Mutations in a minibinder against a Salimicrobium CHY-type domain protein

The target is a CHY-type domain-containing protein from Salimicrobium, and the sequence used here may represent one domain of it.

Target sequence: MDIHGIRLDDKTRCRHYHNYEDVVAIKFYCCGEYYACIKCHEEMTEHEVEVWPSERQGESGIYCGNCRKEMAVEVYKEQTECPYCAHPFNAGCRFHFPYYFE

The site is formed mainly by a helix and loop near the target's C terminus, together with residues from earlier in the chain, and it presents both aromatic and charged side chains. The binder is a 78-residue minibinder with three helices.

Starting design: SKSRKRLLRRMKKMVQEIMKEMREQQQQQGQSEEQQEIMELLEEAYEILERGLKTDADLKPAMREAHDLLDEIAERYG

Backbone model:
Amino acid sequence: MDIHGIRLDDKTRCRHYHNYEDVVAIKFYCCGEYYACIKCHEEMTEHEVEVWPSERQGESGIYCGNCRKEMAVEVYKEQTECPYCAHPFNAGCRFHFPYYFE
Amino acid sequence: SKSRKRLLRRMKKMVQEIMKEMREQQQQQGQSEEQQEIMELLEEAYEILERGLKTDADLKPAMREAHDLLDEIAERYG
């Protein structure tokens, strides 16, 4: 699985968000590729972001870098931790949802 | 651009929803100093987003300013 990011560590943390909890990578709807964050996508690509439409959020689009498992977008949006490994997600993730999802 | 306006509208909607949630919590439990600081940052973000949506100017500065404020809020909210 190819996860893209700038100065990516083995838990998919990038240089923009590198706290213990910052283990989530997002599949961008516009290209179908995983990036560690919106800033990584902006710096590494030239196309515009397209967000996940509401009706497609049952599809897999979130990757936990701690346990290396994928989950549906809608599952991720309801979690404070990974449902597989219990690694905490950043509590502030909801503030970034407008970049990725309708 | 059309795409940037849609992003600003989604950001503004999210900010409004969070501010509503915090006001309801304040009515039930009162307001801490930290909650006051977070509310001030949300209000600033709202003003930046509102102003950006009302102008024909380049939306990138408004997007960057709002993003930076939302990152600061996220640090405190966690």

In the starting design, binder helix 1 runs past target Arg94, Phe95, Pro98, Tyr99 and Glu102. Helix 3 also meets target Phe95 and Tyr99, and reaches a polar patch made of Tyr17, Lys39 and His96. All structures and binding outcomes described here are computed, and none has been measured. Each variant is made from the running best and compared with it, beginning with the starting design.

The first variant carries Ile73Leu in helix 3, where the isoleucine rests against target Phe95. If this mutation were made, binding would probably be about the same. Leucine keeps the contact with Phe95, and binder Met11 gains one with target Tyr99. These equally sized aliphatic side chains appear interchangeable here, and the starting design is retained.

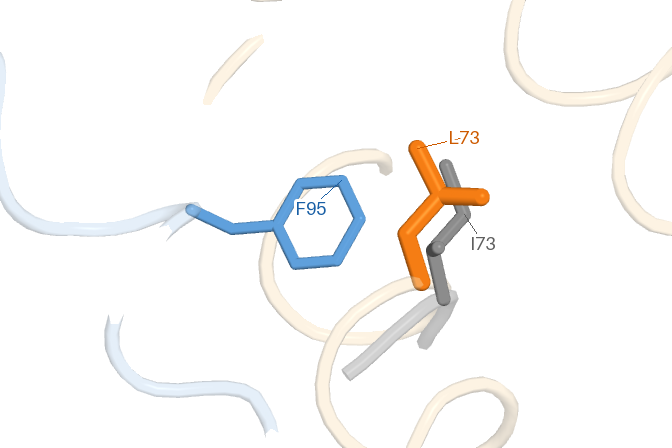
Binder Ile73Leu beside target Phe95, with the old side chain in gray, the new one in orange and target residues in blue. The close-ups each come from a single predicted structure, whose polar contacts are dashed; some don't hold up in repeat predictions, and the text doesn't count them.

The next variant combines Ser1Asp and Tyr77Gln, at opposite ends of the binder. Ser1 has no persistent target contact, while Tyr77 lies against target Phe95. The pair is predicted to disfavor binding and is dropped. Asp1 sits near the like charge of target Glu48, and Gln77 still touches Phe95 but has no aromatic ring to offer it. Repulsion, poorer packing or both could be responsible.

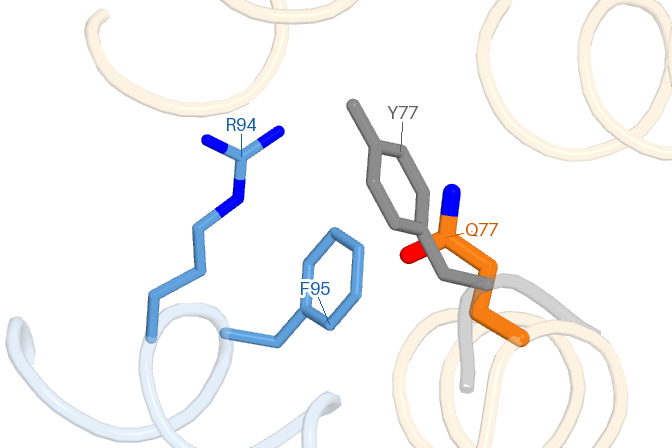
Binder Tyr77Gln with target Arg94 and Phe95.

Glu21Tyr replaces a helix 1 glutamate that forms a salt bridge with target Arg94. Carrying it, the binder is greatly impaired in predicted binding relative to the running best. The variant cannot be placed reliably on the target, so its contacts are unknown. Loss of the charge pair is a plausible cause, as is the bulk of the ring.

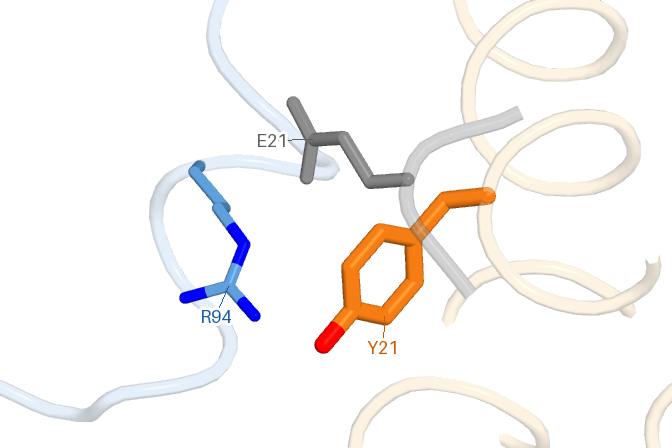
Binder Glu21Tyr with target Arg94.

Ile73Tyr returns to the helix 3 isoleucine that touches target Phe95. If this mutation were made, binding would probably be severely compromised. No dependable model of the complex emerges. Since leucine is tolerated here, the likely explanation is that the space beside Phe95 suits a medium aliphatic side chain but not a larger ring with a polar hydroxyl.

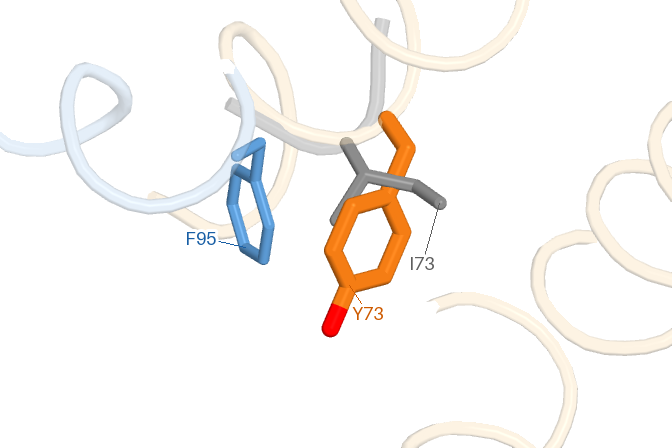
Binder Ile73Tyr with target Phe95.

Asp71Tyr alters a helix 3 aspartate that hydrogen bonds to target Tyr17 and His96, lies against Tyr17 and forms a salt bridge with Lys39. The mutation is predicted to disfavor binding strongly, and it leaves the binder's position on the target uncertain. A large, neutral tyrosine presumably cannot reproduce the network organized around the compact carboxylate.

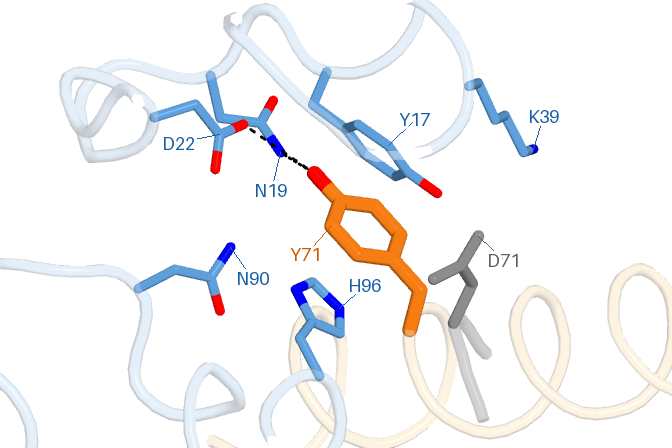
Binder Asp71Tyr among target residues including Tyr17, Lys39 and His96.

Asp71Thr puts a small polar residue in place of the same aspartate, facing target Tyr17, Lys39 and His96. With it, the binder is greatly impaired in computed binding, and again no bound arrangement can be trusted. Because both a small and a large neutral replacement fare badly, the charge and hydrogen bonding geometry of aspartate probably matter more than size alone.

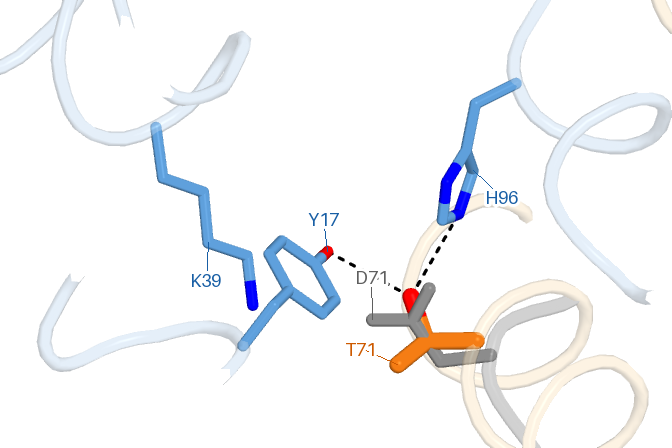
Binder Asp71Thr with target Tyr17, Lys39 and His96.

Gly78Gln adds a side chain to the binder's C-terminal residue, which only grazes target Ala91. If this mutation were made, binding would probably be improved. Gln78 forms a hydrogen bond with target Asn90, suggesting that its amide reaches a polar partner unavailable to glycine. This variant becomes the running best, and Gln78 is carried forward.

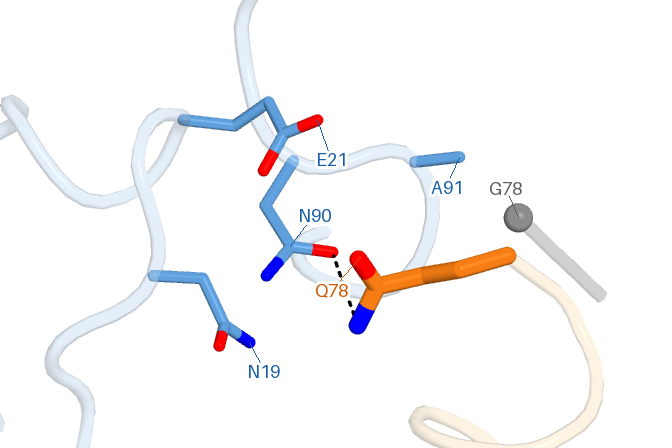
Binder Gly78Gln with target Asn19, Glu21, Asn90 and Ala91.

Leu49Ala shortens a helix 2 residue that makes no lasting contact with the target. The mutation is predicted to disfavor binding. Ala49 also stays clear of the target, while binder Met11 shifts from target Pro98 to Tyr99. These contacts do not readily explain the loss, although the leucine may help hold the binder's helices in place.

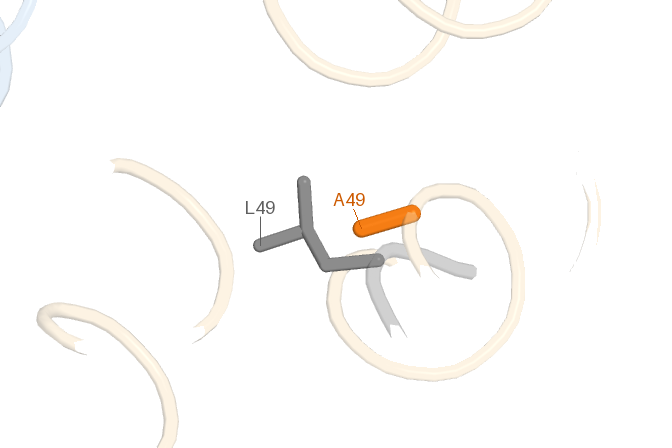
Binder Leu49Ala, with no target residue near enough to be shown.

Lys2Leu changes a residue at the start of helix 1 that does not consistently touch the target. Carrying it, the binder is essentially unchanged in predicted binding. Leucine finds no target partner either, as expected for a position outside the interface, and the mutation is not kept.

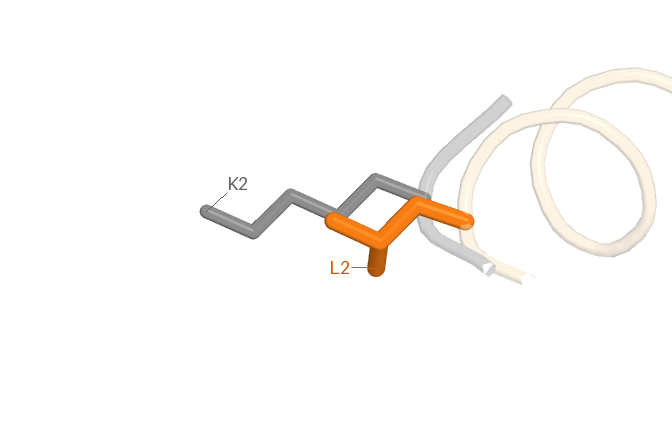
Binder Lys2Leu, with no target residue within drawing range.

Lys13Arg exchanges one basic residue for another in helix 1, where the lysine has no stable target contact. If this mutation were made, binding would probably be unaffected. Arg13 only brushes target Glu102, apparently too lightly to contribute, and the running best keeps its lysine.

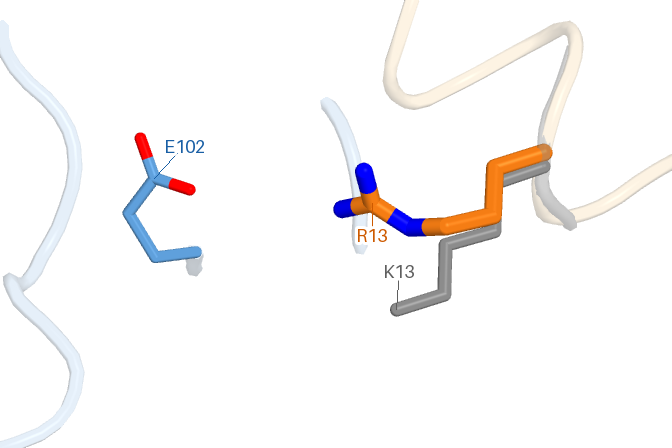
Binder Lys13Arg with target Glu102.

Met11Phe replaces a helix 1 methionine that sits against target Pro98. This mutation within the binding region is predicted to favor binding. Phe11 contacts both Pro98 and Tyr99, although binder Leu7 loses its packing with Pro98, and binder Arg10 its packing with Pro98 and Glu102. A rigid aromatic ring probably complements the proline and tyrosine rings better than flexible methionine does. Phe11 joins Gln78 in the running best.

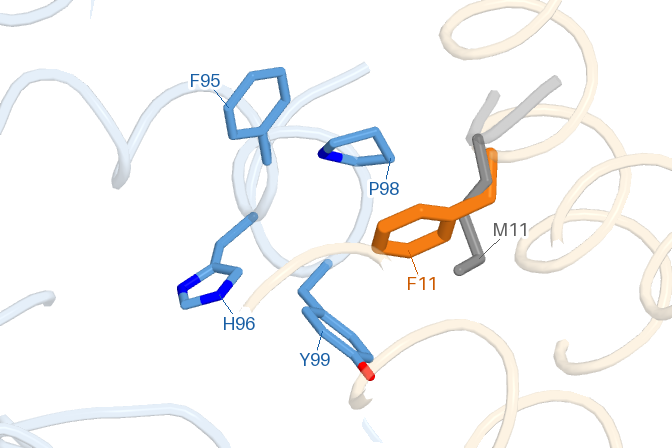
Binder Met11Phe with target Phe95, His96, Pro98 and Tyr99.

The next variant pairs Lys13Arg with Ile18Val in helix 1. Lys13 has no regular target partner, and Ile18 touches target Phe95. Carrying both mutations, the binder is improved in predicted binding relative to the running best. Arg13 now forms a salt bridge with target Glu102, and Val18 maintains the Phe95 contact. Binder Arg10 regains its packing and salt bridge with Glu102, and binder Glu21 its salt bridge with target Arg94.

The smaller valine may let helix 1 settle so that these charges meet. However, Ile18Val is not tested alone, and the neutral result for Lys13Arg comes from a binder without Phe11, so neither mutation can take sole credit. Both are carried forward.

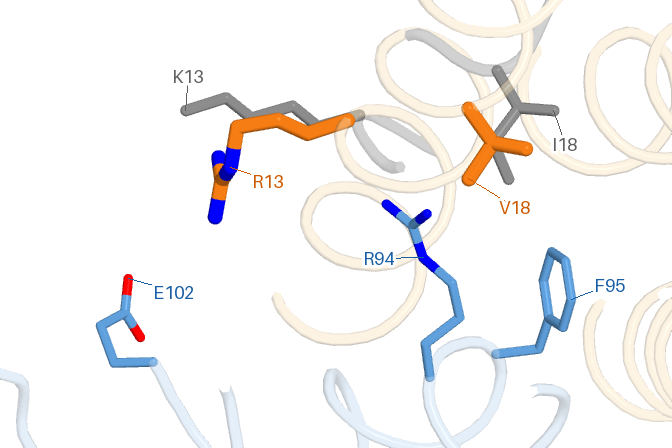
Binder Ile18Val and Lys13Arg with target Arg94, Phe95 and Glu102.

Gln16Arg in helix 1 is combined with His67Met in helix 3. Gln16 makes no sustained target contact, whereas His67 hydrogen bonds to target Tyr17 and Tyr99 and lies against Lys39 and Tyr99. If these mutations were made, binding would probably be severely compromised. Arg16 remains unengaged, and Met67 trades the histidine's interactions for contact with target Ile38. Binder Asp68 gains a salt bridge with target Lys39, but binder Arg10 and Arg13 lose theirs with target Glu102, and binder Tyr77 loses a hydrogen bond to target Arg94. Removal of the histidine's hydrogen bonds is the likelier cause, though the mutations are not separated.

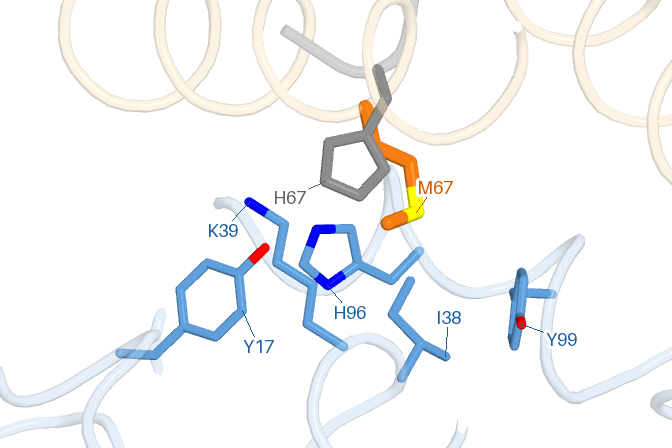
Binder His67Met with target Tyr17, Ile38, Lys39, His96 and Tyr99.

Phe11Trp is introduced together with Glu75Ala. Phe11 lies against target Pro98 and Tyr99, and Glu75 in helix 3 has no persistent target contact. The pair is predicted to disfavor binding strongly. Trp11 keeps the phenylalanine's contacts and adds a hydrogen bond to the backbone of target Phe95. Binder Leu7 regains contact with Pro98, but binder Arg13 loses its salt bridge with target Glu102. The added contacts thus bring no predicted benefit overall. The larger ring may displace helix 1, although an effect of Glu75Ala cannot be excluded.

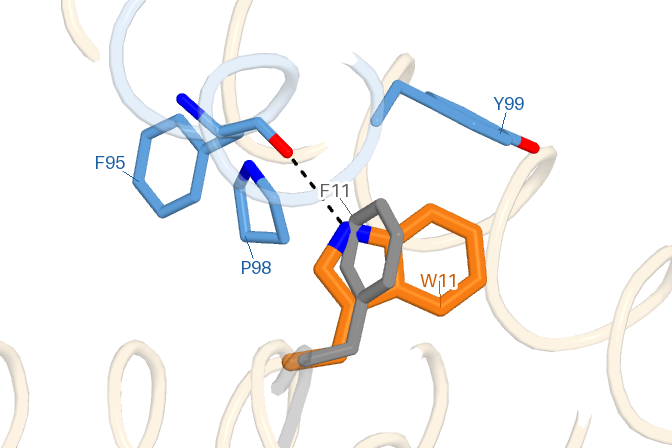
Binder Phe11Trp with target Phe95, Pro98 and Tyr99.

Leu70Ala shortens a helix 3 leucine that presses against target Phe95. Carrying it, the binder is greatly impaired in modelled binding. Ala70 scarcely reaches Phe95, and binder Tyr77 loses its hydrogen bond to target Arg94. New contacts from binder Leu7 to target Pro98 and binder Val18 to Arg94 do not compensate. The mutation probably opens a gap in the hydrophobic enclosure around Phe95.

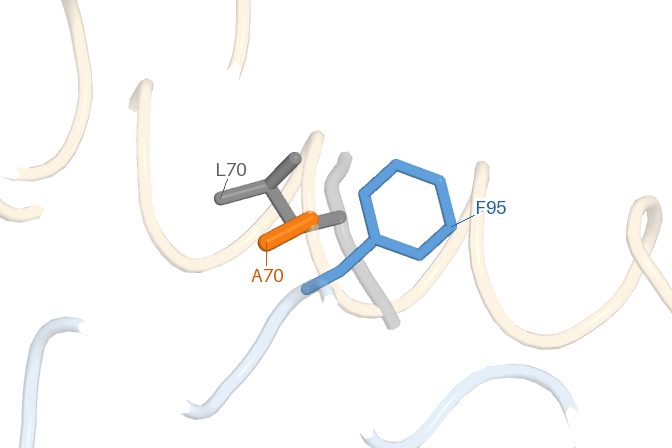
Binder Leu70Ala with target Phe95.

Arg10Glu reverses a charge in helix 1. The arginine contacts target Val51, Pro98 and Glu102, hydrogen bonds to the Pro98 backbone and forms a salt bridge with Glu102. If this mutation were made, binding would probably be much weakened. Glu10 retains only a glancing contact with Pro98, and binder Arg13 also loses its salt bridge to Glu102. Glutamate cannot donate the hydrogen bond to the backbone and likely repels the acidic end of the target.

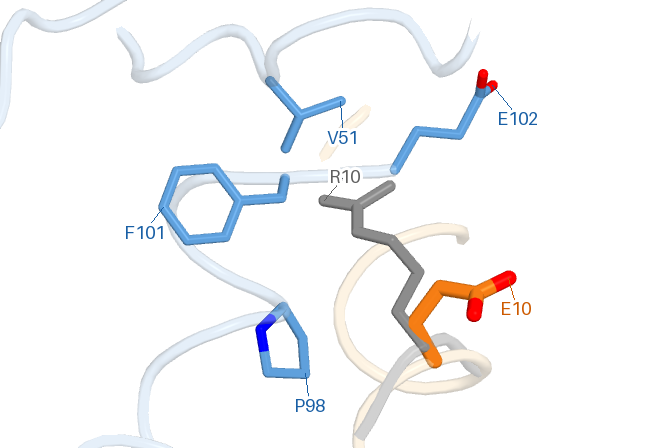
Binder Arg10Glu with target Val51, Pro98, Phe101 and Glu102.

The best design overall carries Met11Phe, Lys13Arg, Ile18Val and Gly78Gln. It is predicted to bind far better than the starting design, and its interface is modelled with confidence.

Final design: SKSRKRLLRRFKRMVQEVMKEMREQQQQQGQSEEQQEIMELLEEAYEILERGLKTDADLKPAMREAHDLLDEIAERYQ

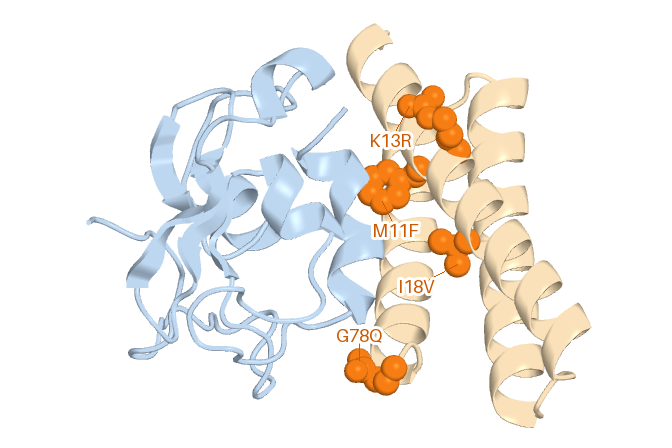
The whole final complex, with the target in pale blue, the binder in pale orange and side chains that differ from the start as orange spheres.

The predictions favor a binder that surrounds target Phe95 with hydrophobic side chains, here Met14, Val18, Leu70, Ile73, Ala74 and Tyr77. Fit appears important, since binder position 70 prefers the bulk of leucine to alanine, while position 73 accepts isoleucine or leucine but not tyrosine. Over target Pro98 and Tyr99, phenylalanine is preferred to methionine at binder position 11. Tryptophan there is disfavored, at least alongside Glu75Ala.

Around this core, the predictions favor matched polar partners. Binder Asp71 and His67 engage the target patch of Tyr17, Lys39, His96 and Tyr99, binder Arg10 and Arg13 pair with target Glu102, and binder Glu21 pairs with target Arg94. Glutamine is favored over glycine at binder position 78, although its hydrogen bond to target Asn90 is not a steady feature of the final model. The changes to avoid are those that remove or reverse the charges at binder positions 10, 21 and 71, crowd or hollow out the pocket for target Phe95, or trim binder Leu49, which appears to matter without touching the target.